# Mutations in a nanobody modelled against a YdhG-like protein

The target was a YdhG-like domain-containing protein from Pseudomonadota, possibly a single domain of it.

Target sequence: MTAHDERVDAYIERAAPFARPLLRQLRRDLHAASPALDESIRWGMPAFLHDGRIVAMLAAFKQHASLTLWRAGDNAARREGEGMGQFGRLTTLAELPNAATIAARVREAIARIAGGVPTPPRNREIRPEAVVPDELRAALDAHPAAAATFASFPPGQRREYVDWITEAKRDDTRARRLAQAIEWLAEGKTRNWKHERR

Starting nanobody, numbered sequentially rather than by an antibody scheme: EVQLQESGGGLVQAGGSLRLSCAASGSLSSDDFMGWYRQAPGKQREVVAVITRRGYAYYVDSVKGRFTISRDNAKNTVYLQMNSLKPEDTAVYYCNVGDYDDGGYEEWGKGTLVTVSS

All structures and binding effects were computed, and experiments might show otherwise.

## D to H at position 31 and E to D at position 106

The binder's D31, in CDR1, formed a salt bridge with target K194. E106, in CDR3, paired with target R170 but lay near the like-charged D172. Predicted affinity did not appreciably depart from that of the parent, the best design so far, which was kept. Neither new residue made a steady contact, the pose shifted, and binder residues 99, 100 and 102 lost hydrogen bonds. The contacts did not explain why these losses cost so little.

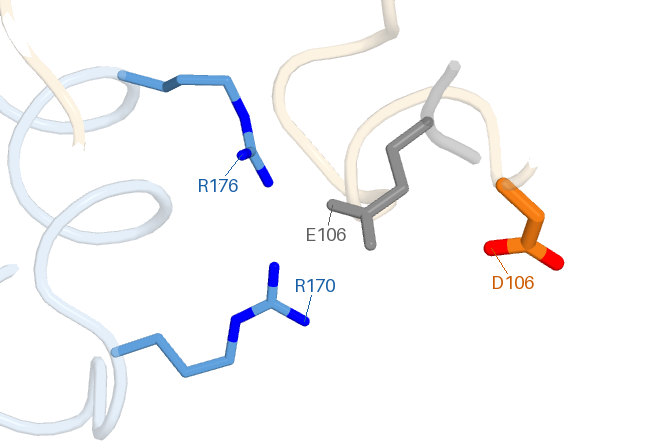
E to D at position 106 near target R170 and R176, with the old side chain gray, the new one orange and target residues blue. These views use one predicted model apiece and draw its polar contacts as dashes; the text goes by what most predictions agree on, which may be fewer bonds.

## F to Y at position 33 and Y to Q at position 100

F33, in CDR1, rested against target R176 and Q180. Y100, in CDR3, lay against target W164, Q180 and W184 and made a backbone hydrogen bond to R177. This candidate was expected to bind more weakly than the parent, and could not be placed reliably. Removing an aromatic ring from beside two tryptophans was a plausible cause, although the hydroxyl added at 33 may have contributed.

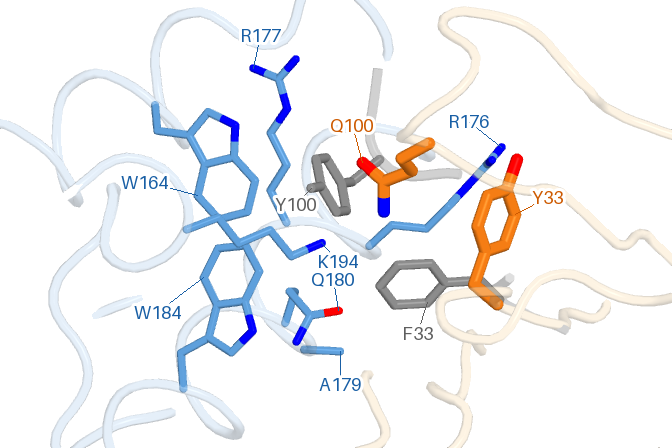
Y to Q at position 100 and F to Y at position 33, overlaid on the parent's pose near target W164, R176, Q180 and W184.

## V to R at position 50 and R to H at position 54

In CDR2, V50 touched target A175 and R176, while R54 leaned on target E183 and formed a salt bridge with E187. Following these mutations, the target was predicted to be bound far less well, with no dependable pose. Either could have been responsible: arginine would bring bulk and positive charge next to target R176, and the shorter, mostly neutral histidine would pair poorly with E187.

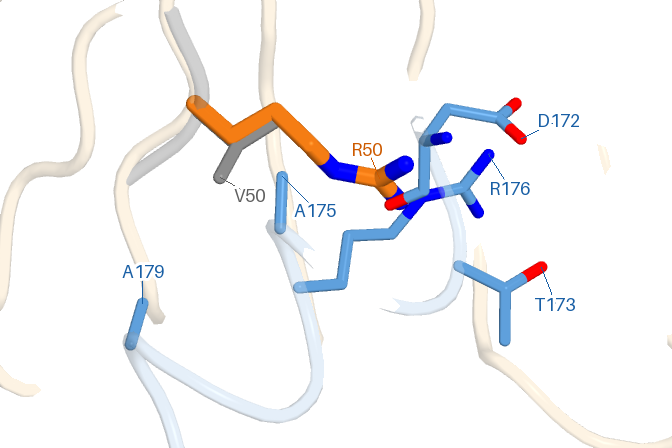
V to R at position 50, overlaid on the parent's pose near target D172, A175 and R176.

## R to K at position 54 and D to H at position 99

The binder's R54 engaged target E183 and E187, and D99, in CDR3, made a backbone hydrogen bond to target R176. Relative to the parent, this candidate probably bound better in the model, and it became the new parent. K54 kept the salt bridge and also packed against E187, despite the nearby target K189, while H99 retained the backbone bond. In the shifted pose, binder E106 gained a salt bridge with target R176 and binder D102 lost its bond to target K169. Lysine apparently preserved the useful charge, but the gain could not be assigned to either mutation.

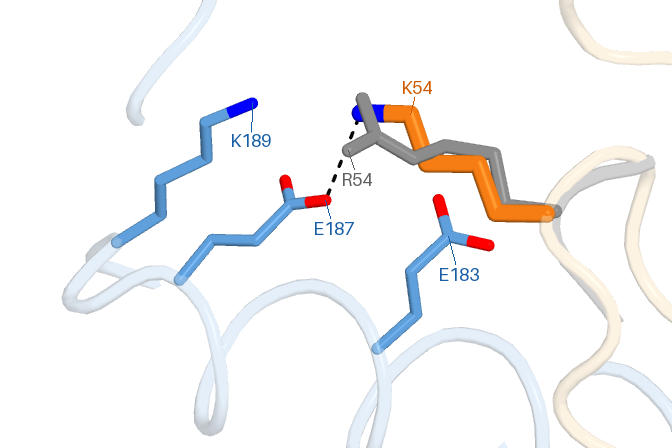
R to K at position 54 with target E183, E187 and K189.

## Y to H at position 56

Y56, in CDR2, covered target H143, I182, E183 and A186. The model indicated that histidine weakened the interface. H56 reached only E183, suggesting that a smaller, more polar ring could not cover the nonpolar patch formed by I182 and A186.

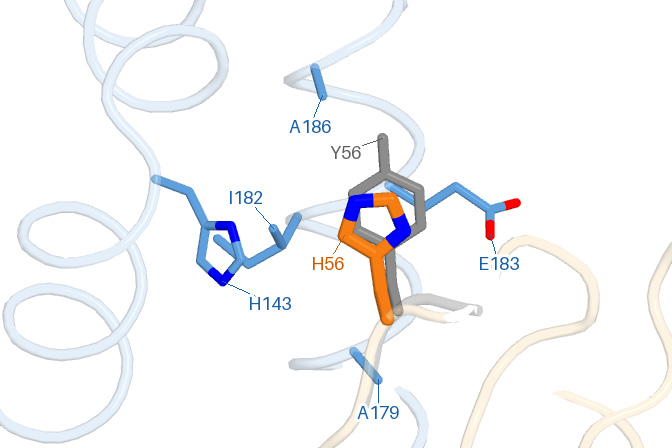
Y to H at position 56 with target H143, I182, E183 and A186.

## T to R at position 52 and A to V at position 57

In CDR2, T52 sat against target A179 and E183 and hydrogen-bonded to the latter, whereas A57 only grazed A179. Per the model, binding moved sharply downward, and no credible placement emerged. Arginine may have been too long for the space threonine filled, although the valine's effect was not separated.

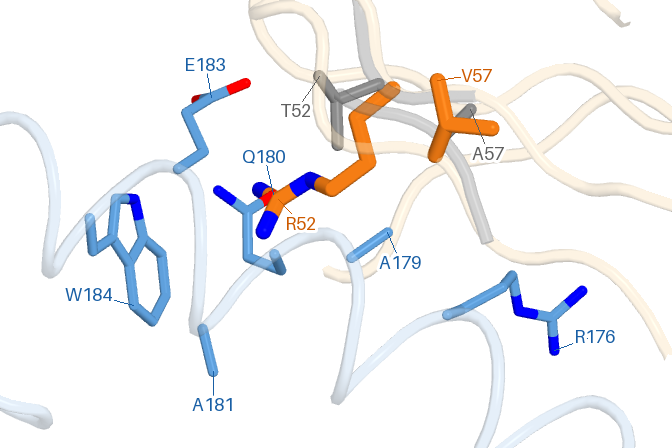
T to R at position 52 and A to V at position 57, overlaid on the parent's pose near target A179, Q180 and E183.

## D to W at position 31

The binder's D31 still paired with target K194. Predicted affinity declined steeply from the parent's, and the pose became uncertain. Because the earlier histidine candidate had lost the same salt bridge at little cost, tryptophan's bulk or hydrophobicity seemed the likelier cause.

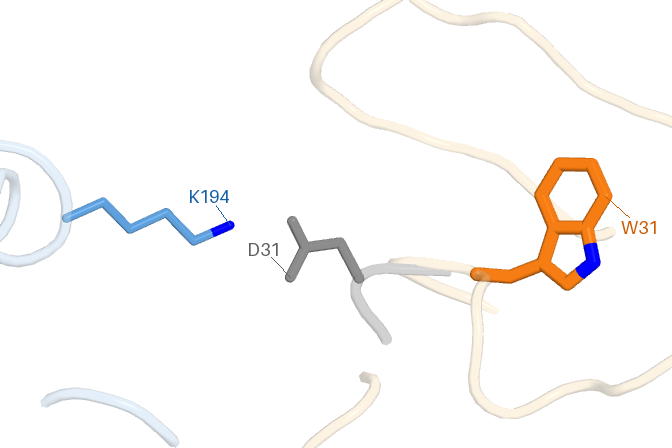
D to W at position 31, overlaid on the parent's pose near target K194.

## V to T at position 50 and Y to W at position 100

The binder's V50 contacted target A175 and R176, and Y100 nestled among target W164, Q180 and W184. The variant was expected to show much weaker binding than the parent, and its position on the target was unresolved. Threonine may have put a hydroxyl where a methyl fitted better, or tryptophan may have outgrown the tyrosine's site.

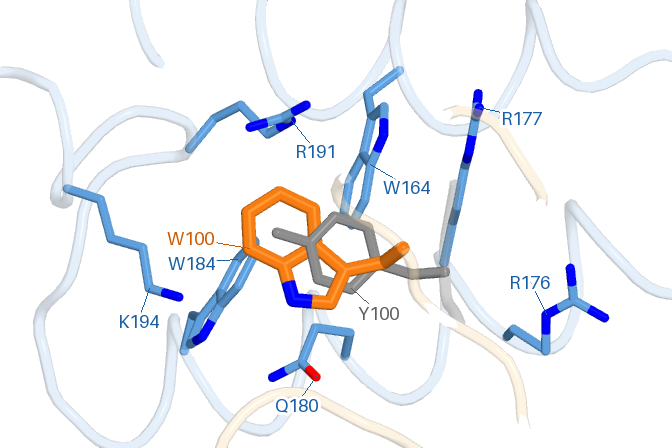
Y to W at position 100 with target W164, Q180 and W184.

## F to N at position 33 and K to R at position 54

The binder's F33 lay across target R176, A179 and Q180, and K54 paired with target E187. After these mutations, the target was predicted to be bound less well than by the parent. N33 merely brushed R176 and Q180. R54 kept the salt bridge and added a backbone hydrogen bond with E183, and binder D101 gained a bond to target W164. Loss of the phenyl ring's packing was thus the more apparent explanation, though the return to arginine may also have mattered.

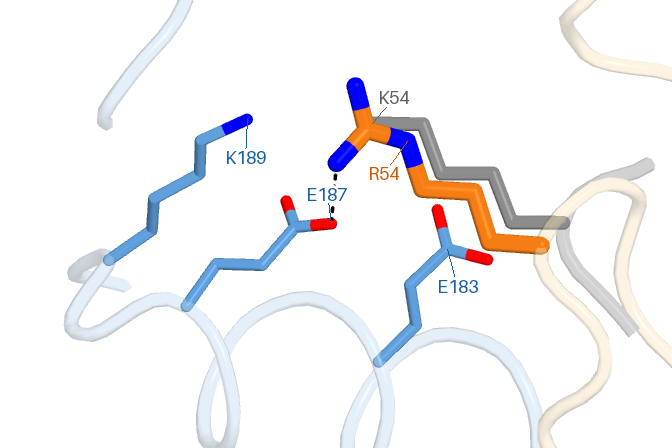
K to R at position 54 with target E183, E187 and K189.

## D to P at position 31 and Y to L at position 100

The binder's D31 bridged to target K194, and Y100 contacted target W164, Q180 and W184. Relative to the parent, the candidate probably bound far worse in the model, which found no trustworthy pose. Proline may have distorted CDR1, and leucine lacked tyrosine's flat ring and hydroxyl. Their effects could not be told apart.

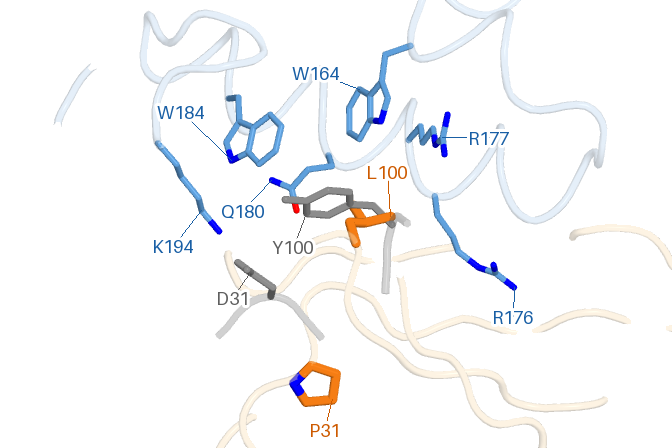
Y to L at position 100 and D to P at position 31 with target W164, Q180, W184 and K194.

## Y to N at position 56

The binder's Y56 spanned target H143, I182, E183 and A186. According to the model, asparagine greatly weakened the interface, leaving no reliable arrangement. Together with the milder decline for histidine, this suggested that the patch needed a broad aromatic surface.

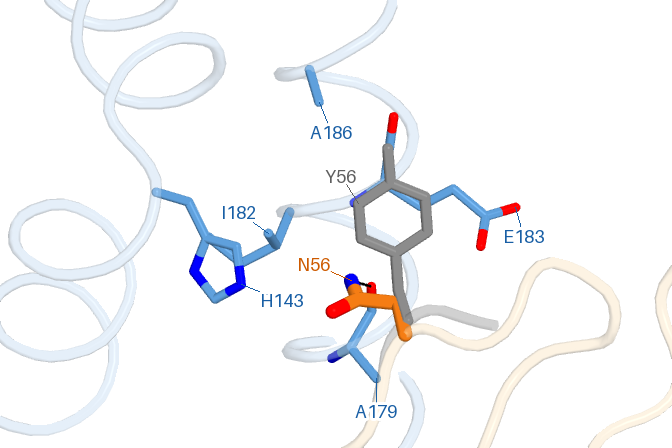
Y to N at position 56 with target H143, I182, E183 and A186.

## T to I at position 52

The binder's T52 touched target A179 and hydrogen-bonded to E183. Computed binding fell far below the parent's, and the candidate could not be positioned with confidence. Isoleucine branches like threonine but is larger and has no hydroxyl, so the site probably required a compact hydrogen-bond donor. This also fitted the earlier result with arginine.

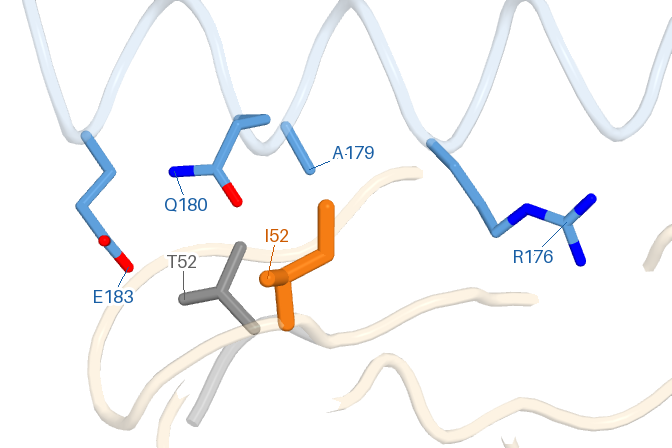
T to I at position 52, overlaid on the parent's pose near target A179 and E183.

## A to P at position 57

The binder's A57 made only marginal contact with target A179. Predicted affinity improved on the parent's, and the proline was carried forward. P57 was equally peripheral, and binder E106 lost its salt bridge with target R176, so contacts did not account for the gain. Proline may have stiffened the backbone between the binder's Y56 and Y58, both of which lay against the target.

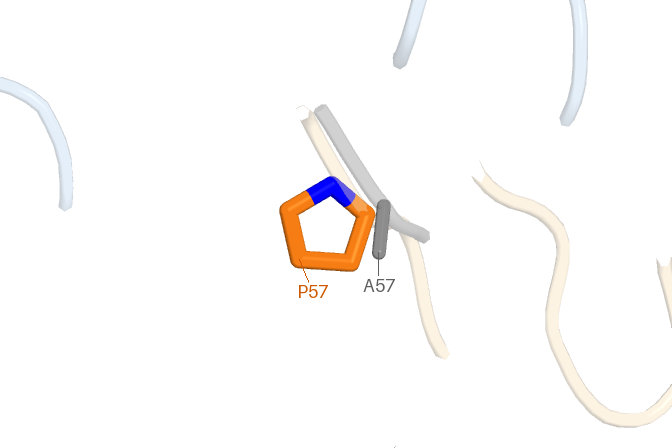
A to P at position 57, with no target residue close enough to be drawn.

## R to H at position 53 and G to D at position 103

Neither R53, in CDR2, nor G103, in CDR3, touched the target consistently. The variant was expected to bind more strongly than the parent, and replaced it. The new side chains also lacked steady contacts, but binder N96 gained a hydrogen bond to target R176, while framework V47 lost contact with target A175. The benefit was presumably indirect, through loop shape or overall charge, and neither mutation was isolated.

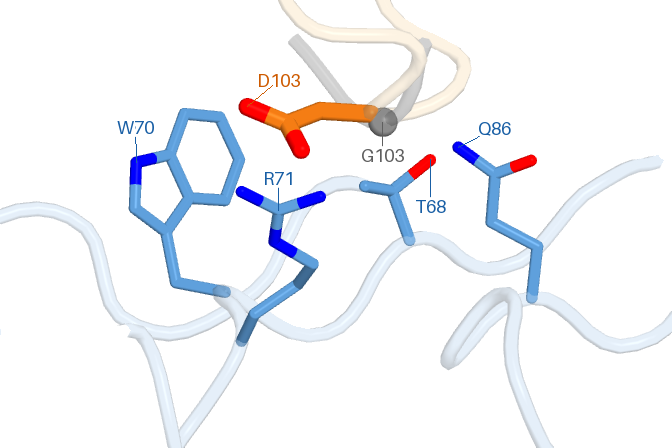
G to D at position 103, with the old binder overlaid on the new pose near target T68, W70, R71 and Q86.

## G to T at position 104 and E to D at position 107

G104 and E107, both in CDR3, had no persistent target contacts. Following these mutations, the target was predicted to be bound less well, and the parent was retained. The replacements likewise stayed clear of the target. Binder F33 gained contact with target A179 and binder D101 bonded to target W164, so the contacts left the decline unexplained. The loop may have needed glycine's flexibility.

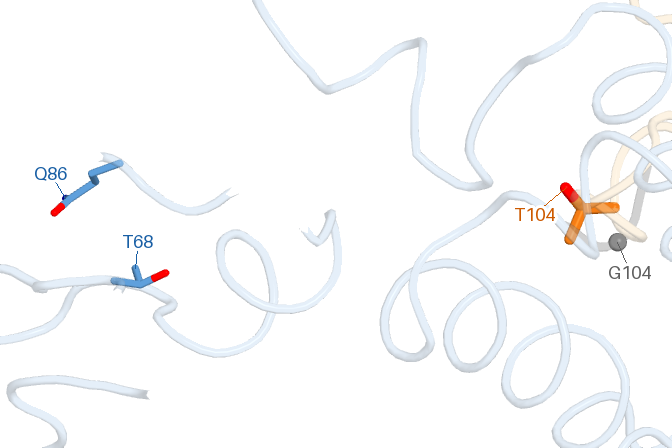
G to T at position 104 with target T68 and Q86.

## The resulting design and the target's preferences

The best design carried H53, K54, P57, H99 and D103. It was predicted to bind far better than the starting nanobody, although confidence in its interface was only moderate.

Final sequence: EVQLQESGGGLVQAGGSLRLSCAASGSLSSDDFMGWYRQAPGKQREVVAVITHKGYPYYVDSVKGRFTISRDNAKNTVYLQMNSLKPEDTAVYYCNVGHYDDDGYEEWGKGTLVTVSS

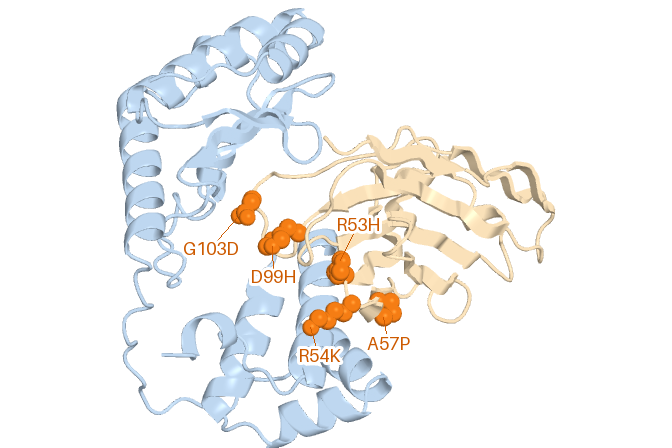
The final complex, with the target pale blue, the binder pale orange and side chains that differ from the start as orange spheres.

The predictions favored a binder that covered the target's helical face from D171 to E187 with aromatic rings and compact side chains. The clearest preferences were for tyrosine at binder position 56, over target I182 and A186, and threonine at 52, bonded to target E183. Paired mutations gave less direct support for F33 against target R176 and Q180, V50 against target A175, Y100 beside target W164 and W184, and a positive charge at 54 facing target E187. The binder's Y37, bonded to target D172 and R176, and Y58, against target A175, L178 and A179, also carried the interface but were never varied.

The predictions argued against smaller polar residues at 56, larger residues at 52 and tryptophan at 31, and every candidate that replaced F33, V50 or Y100 fared worse. They favored keeping this core and adjusting its surroundings, as with proline at 57, while allowing that a mutation could help or harm without touching the target.